The target is a DUF4864 domain-containing protein from Rhodobacterales, with the sequence MRMTAMALALAAMLPGAAVAQAKPDGAITAVIGDQLADFTARDLDGAFDHASRTIRRIFGSPENFGRMVERGYPMVWDHAEARYLDLREQGGVWWQRVLLRDARGVPHVLEYKMIETEDGWRIDGVALLAGPDLGV

The starting binder is a minibinder of 87 residues: MTKEERKKELRELLKALQELDAVVDKLREEVKNNPDSKEPVIIDFISSSGKYSFYRRIEAEEAKSDLALIKLQVLTAMSYAREGLAQ

Backbone model:
């Protein structure tokens, strides 16, 4: 039984709100939040489990993945604050913007590529939106 | 820029990213096959059109992690380009 089935049953109990197709924002931010907590706890196995199969294959191990985050995404490795911004869907893929303050309090905006798999939501990519141009 | 001009630019970018992806995969295989190498890994990429370039120097001890990150960044950029083409 997945959280999606539970959420649908709860939504059916809420007149009016259940008719609108809900964004999967709670499920997506739970995965991102759990991974951020894993990095704070230095639980690299847990953090790696939230990554998609593609990312897991790319990095090969929680240790290599953790080294990448520590070196390339220090605001993820040691975040002081997380704030969830816009969530958008495009072509069956969901993109969650997240403001992360690093340990020095400097804000960074990231965009998480989120995919739904048989085993739940997974992180399949991250873009740092530093200044205007990390994307297309 | 018109919609058609934007899509043409996105196709050119996507092709360049695919070429870079292949270069990164080749370098990752070389690092895998030479785990004791102390030589820095150099990415000195110029797309077939000449329009896009990417340069990185990676110390040997960071090569597995840094090449994996670059691979992820390239795949993520390709996702953005493909989404732009679908609009």
């Amino acid at each position: 039984m997945r959280m999606t089935a539970m959420a649908l049953a709860l939504a059916a109990m809420l007149p009016g709100a259940a008719v609108a197709q809900a964004k999967p924002d709670g499920a997506i931010t739970a995965v991102i939040g759990d991974q951020l907590a894993d990095f704070t706890a230095r639980d690299l196995d847990g953090a790696f489990d939230h990554a998609s199969r593609t990312i897991r294959r790319i990095f090969g191990s929680p240790e290599n993945f953790g080294r990448m985050v520590e070196r390339g995404y220090p605001m993820v490795w040691d975040h002081a604050e997380a704030r969830y911004l816009d969530l958008r869907e495009q072509g069956g893929v969901w993109w969650q913007r997240v403001l992360l303050r690093d340990a020095r309090g400097v804000p960074h905006v990231l965009e998480y590529k989120m995919i739904e798999t048989e085993d739940g939501w997974r992180i399949d990519g991250v873009a740092l939106l530093a200044g205007p141009d990390l994307g297309v | 820029m018109t919609k058609e001009e934007r899509k043409k630019e996105l196709r050119e970018l996507l092709k360049a990213l695919q070429e870079l992806d292949a270069v990164v995969d080749k370098l990752r295989e070389e690092v895998k096959n030479n785990p004791d190498s102390k030589e820095p890994v150099i990415i000195d990429f110029i797309s077939s059109s000449g329009k896009y370039s990417f340069y990185r120097r990676i110390e040997a001890e960071e090569a597995k992690s840094d090449l994996a990150l670059i691979k992820l960044q390239v795949l993520t950029a390709m996702s953005y380009a493909r989404e732009g083409l679908a609009q």

Every structure described here is a computed model of the two proteins together, and every outcome is a prediction drawn from such models, not a measurement.

The site spans helices and strands of the target, and the binder lays its second helix across both. At one end, binder E62 and D66 form salt bridges with target R71, and E62 also pairs with R67. In the middle, binder A68, L69 and L72 meet a hydrophobic patch made of target I55, I58, F59, M68 and Y73. At the other end, binder S79, Y80 and E83 surround target W95 and make polar contacts with K113, E111 and R88, respectively. This design is the initial baseline, and a mutant that scores above the baseline replaces it.

The first mutant carries L72F, and predicted affinity decreases. Leucine rests on target I55 and F59, while the larger phenylalanine also reaches Y73, G125 and V126. However, binder S65 loses its hydrogen bonds to target N64 and M68, and binder E83 loses its bond to W95. The ring may fill more of the patch at the cost of the fit on either side.

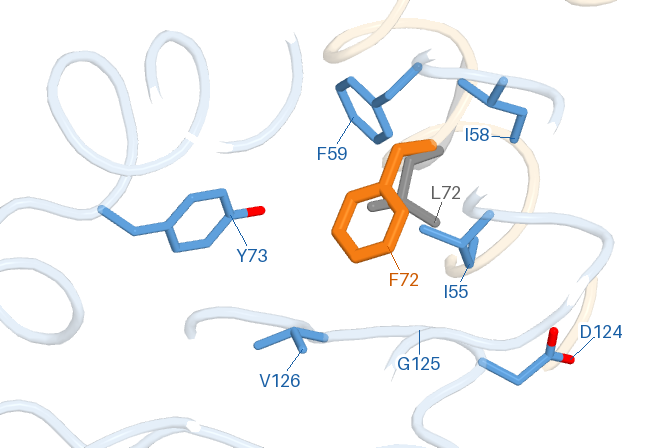
L72F, with the old side chain in gray, the new one in orange, and target residues including I55, F59, Y73 and V126 in blue. The close-ups each come from a single predicted structure, whose polar contacts are dashed; the text goes by what most predictions agree on, which may be fewer bonds.

Combining L72F with E83L gives a mutant that scores far below the baseline. The ring makes the same contacts as before, so the further drop points to position 83. Leucine still touches target Q90 and W95, but it cannot replace the glutamate's salt bridge with R88, and the hydrogen bond to Q90 also disappears.

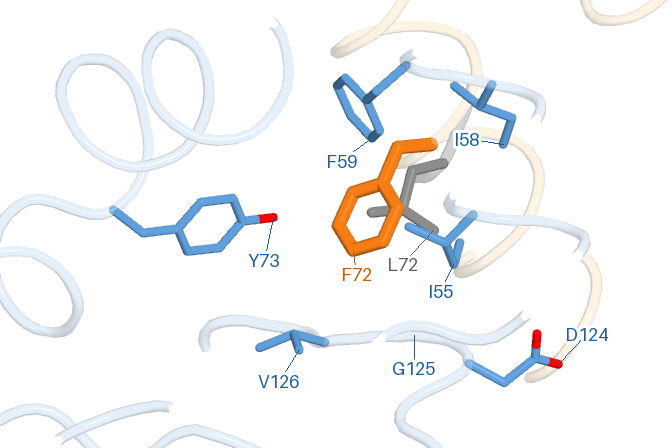
L72F in the mutant that also carries E83L, beside target I55, F59, Y73, G125 and V126.

With E62L, predicted affinity decreases. Leucine keeps contact with target R71 but gives up the salt bridges to R67 and R71, and binder E83 loses touch with W95. The aliphatic side chain apparently offers too little in exchange.

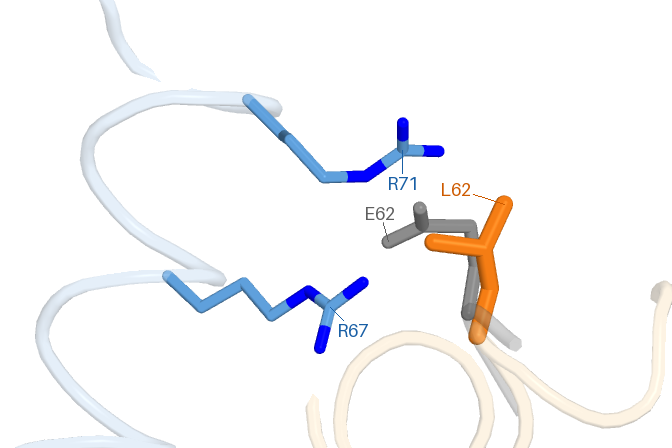
E62L next to target R67 and R71.

The E83Y mutant scores below the baseline. Tyrosine lies against target Q90 alone, without the glutamate's contacts to R88 and W95. Both replacements at position 83 remove the negative charge, which suggests that pairing with R88 matters more here than bulk.

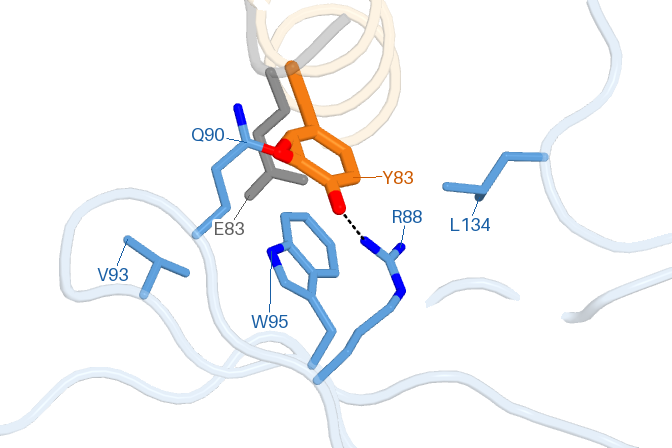
E83Y among target R88, Q90, V93 and W95.

Predicted affinity decreases with S65E. The new glutamate forms salt bridges with target R67 and R71, but the serine's hydrogen bonds to N64 and M68 are gone, and binder E62 no longer pairs with R67. The added acid probably competes for arginines that already have partners.

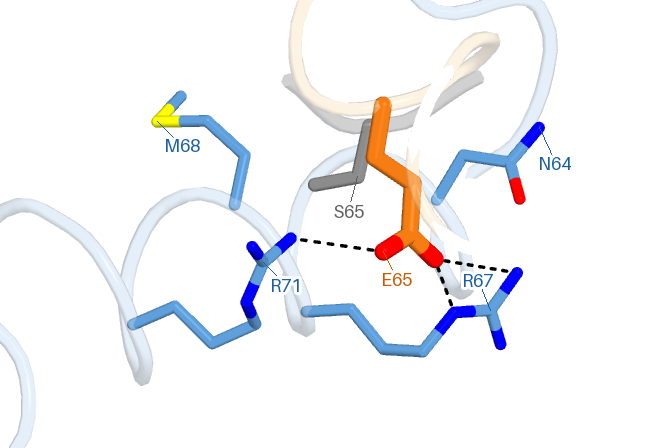
S65E with target N64, R67, M68 and R71.

The next mutant, E62F, scores above the baseline. Like leucine, phenylalanine gives up both salt bridges and lies against target R71, while binder S65 now packs against target M68 in place of hydrogen bonding to it. A flat aromatic ring can engage arginine through a cation–π interaction, which may explain why the two hydrophobic residues fare differently. E62F is carried forward.

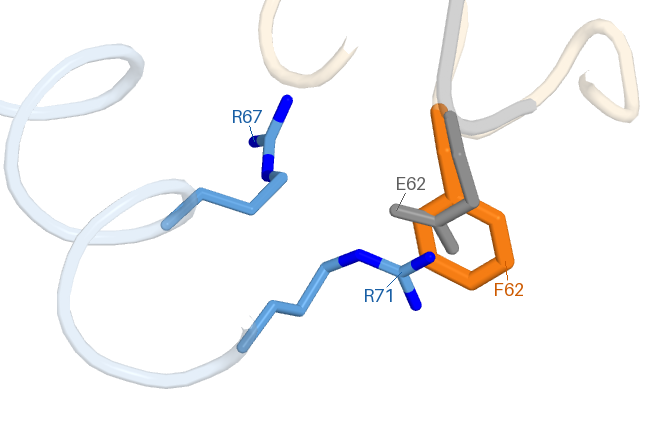
E62F alongside target R67 and R71.

When F62I and K71R are made together, predicted affinity decreases sharply. Isoleucine only grazes target R71, and the binder's new arginine makes little of the contact that its lysine had with target I58. Both positions lose packing, so the drop cannot be assigned to either edit.

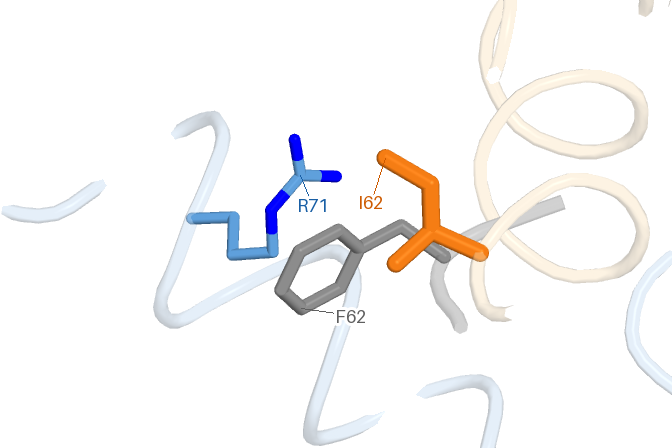
F62I and target R71.

D66N scores far below the baseline. Asparagine is about the size of aspartate but uncharged, and the salt bridge to target R71 gives way to no lasting contact at all. The binder also shifts on the target. With E62 already replaced, D66 is the only acid paired with R71, and it probably anchors this end of the helix.

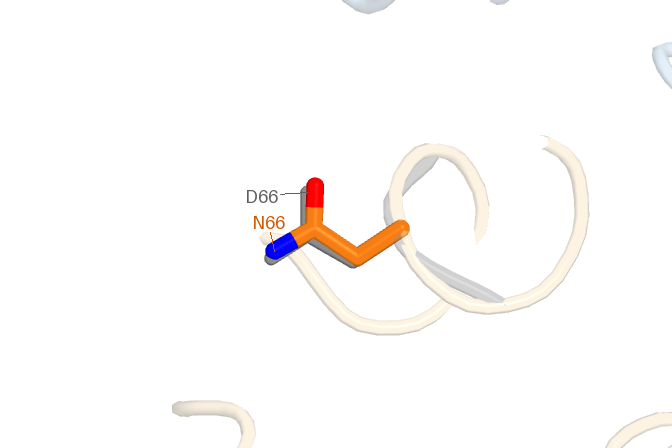
D66N, with the old binder laid onto the new pose and no target residue near enough to be drawn.

The edit A68V brings a large decrease in predicted affinity. Alanine sits against target I58 and F59, whereas the valine mutant cannot be placed on the target with confidence. There is probably no room for a branched side chain, although such an uncertain model cannot establish a clash.

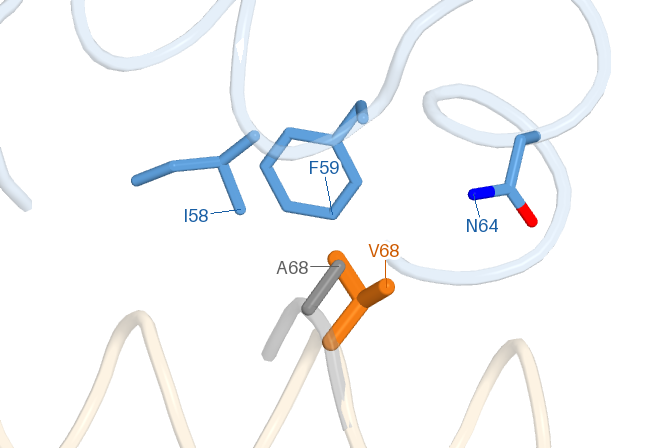
A68V near target I58, F59 and N64.

The Y52E mutant scores far below the baseline, and its position on the target is uncertain. Binder Y52 lies in a loop and has no consistent contact with the target, so the interface does not explain the result. An effect on the binder's own fold is one possibility.

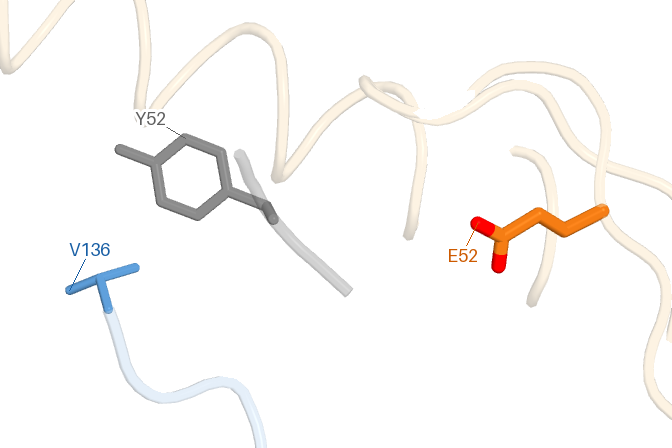
Y52E near target V136, with the mutant laid onto the earlier design's pose.

With V74I and Y80R together, predicted affinity decreases. Binder position 74 makes no regular target contact with either side chain. At position 80, tyrosine packs against target W95, E111 and A127 and hydrogen bonds to E111. Arginine keeps W95 and forms a salt bridge with E111, but it loses A127 and brings a positive charge close to target R88.

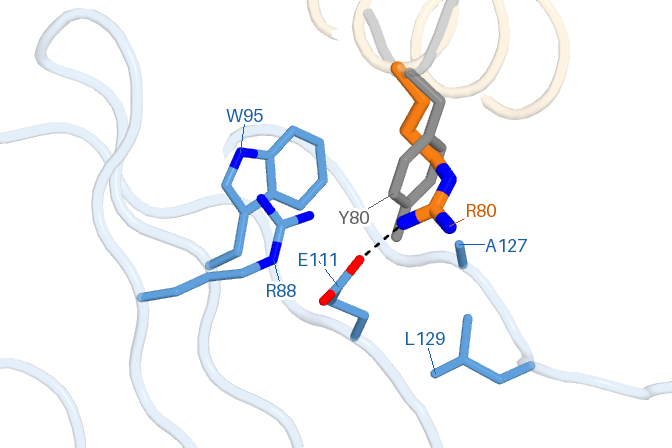
Y80R in the mutant that also carries V74I, with target R88, W95, E111 and A127.

On its own, Y80R scores far below the baseline. The arginine makes the same contacts, and repulsion from R88 together with the lost ring packing probably outweighs the salt bridge. The comparison suggests that V74I softens the loss. In the double mutant, binder E83 and Q87 gain hydrogen bonds to target W95 and Q90, but how position 74 would cause this is unclear.

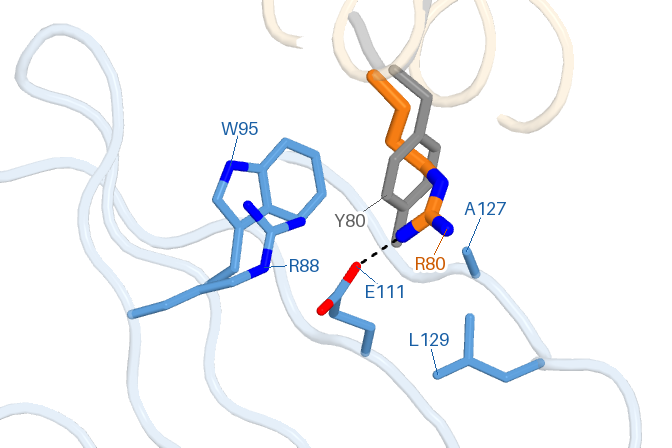
Y80R alone, with target R88, W95, E111 and A127.

For the pair V74L and S79Y, predicted affinity decreases steeply. Position 74 again stays clear of the target. Serine at 79 touches target W95 and hydrogen bonds to K113, while tyrosine only brushes Q90, G91, V93 and K113. The binder moves, taking its L72 off target F59 and its Y80 off E111 and A127. The tyrosine may be too large for its place, though neither edit is tested alone.

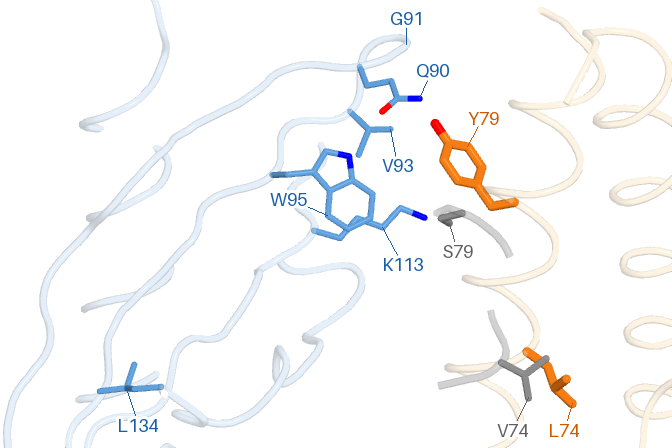
S79Y and V74L, with target residues including Q90, V93, W95 and K113.

S65T scores above the baseline. Serine bonds to target N64 through its backbone, whereas threonine does so through its side chain and keeps the packing against R67 and M68. Binder Q87 also gains a hydrogen bond to target Q90. Unlike glutamate, threonine remains small and neutral, and its extra methyl group may help hold the hydroxyl in place. The baseline now carries E62F and S65T.

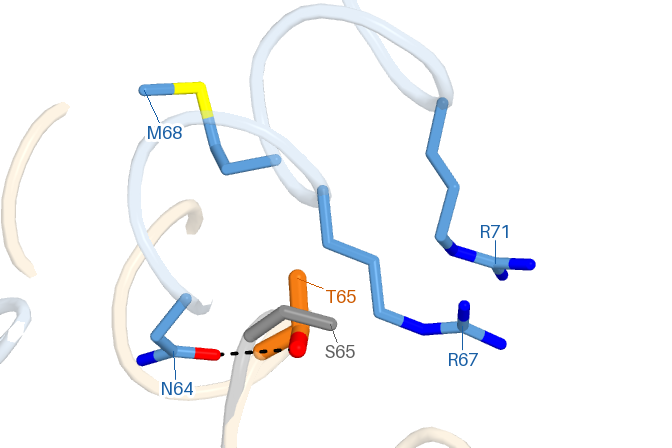
S65T beside target N64, R67, M68 and R71.

With A68W, predicted affinity decreases greatly. The alanine's close fit against target I58 and F59 again gives way to a complex that cannot be modeled reliably. Valine and tryptophan differ widely in shape, so their shared result suggests that this position needs a very small residue.

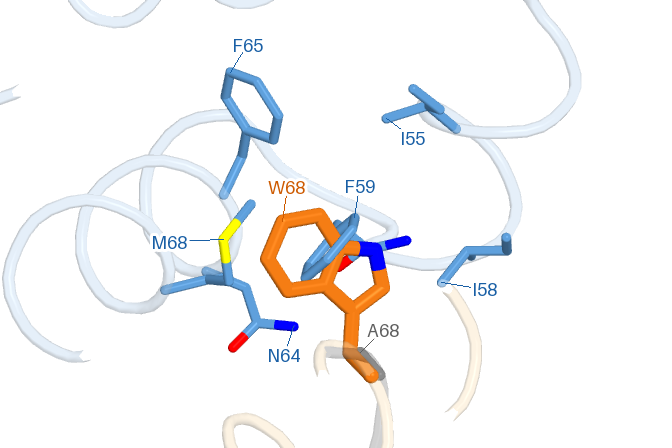
A68W near target I55, I58, F59 and M68, with the mutant laid onto the earlier design's pose.

A mutant with both L69M and L72F scores above the baseline. Methionine keeps the leucine's contacts with target M68 and Y73 and adds G72. Phenylalanine again extends from I55 and F59 to Y73, G125 and V126. Binder Q73 gains a hydrogen bond to target Y73, and binder T76 meets A127.

This time, unlike in the earlier L72F mutants, no contacts are lost at position 65. Flexible methionine may help the ring settle, but the baseline has also acquired F62 and T65, so the gain cannot be credited to one edit. Both L69M and L72F are carried forward.

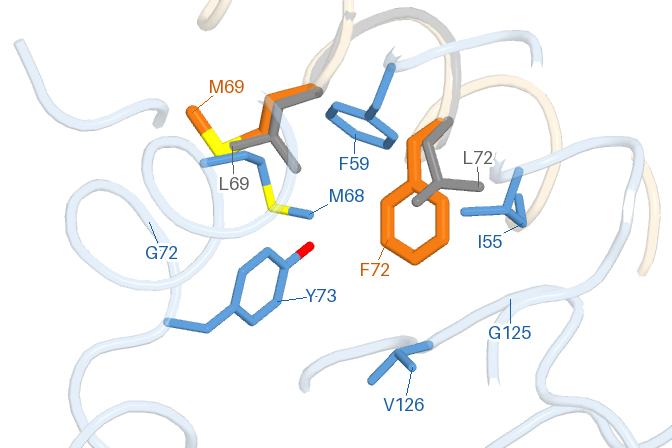
L69M and L72F with target I55, F59, M68, G72, Y73 and V126, the old binder laid onto the new pose.

The binder edit R57E leaves predicted affinity essentially unchanged. This strand position has no persistent target contact with either charge, and a new hydrogen bond from binder T65 to target R67 brings no clear benefit. The edit is not kept.

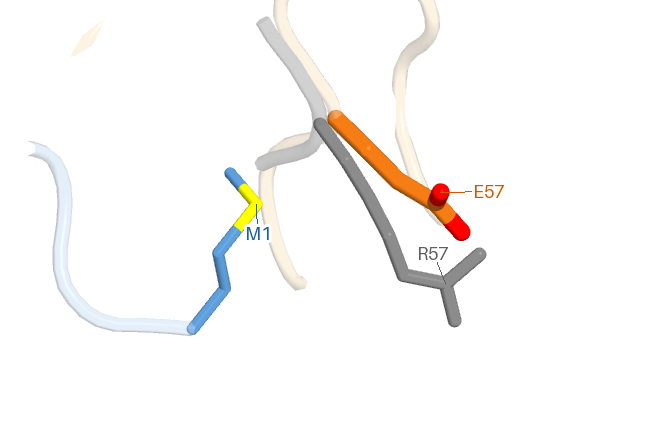
R57E and target M1.

The best design carries E62F, S65T, L69M and L72F. It scores far above the starting binder, and its interface is modeled with confidence. Its sequence is MTKEERKKELRELLKALQELDAVVDKLREEVKNNPDSKEPVIIDFISSSGKYSFYRRIEAEFAKTDLAMIKFQVLTAMSYAREGLAQ

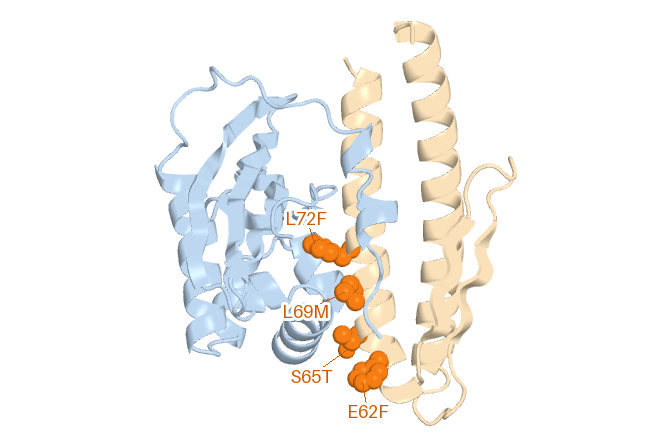
The final complex, with the target in pale blue, the binder in pale orange and the side chains that differ from the start as orange spheres.

The predictions favor a binder whose second helix matches three kinds of surface on this target. Near target R67 and R71, they favor an aromatic ring at binder position 62, an aspartate at 66 to pair with R71, and a small hydroxyl-bearing residue at 65, with threonine the best of those tried. An aliphatic residue at 62, an acid at 65 and a neutral amide at 66 are best avoided.

On the hydrophobic patch, the models favor alanine at binder position 68, against target I58 and F59. Methionine at 69 and phenylalanine at 72 together cover more of the surface around target Y73, but the phenylalanine is favored only in the design that also has F62, T65 and M69.

Around target W95, the predictions favor keeping serine at binder position 79 for K113, tyrosine at 80 for packing and a hydrogen bond to E111, and glutamate at 83 for R88. They argue against a positive charge at 80, loss of the acid at 83 and, less certainly, bulk at 79. Outside the interface, they also favor keeping the binder's Y52.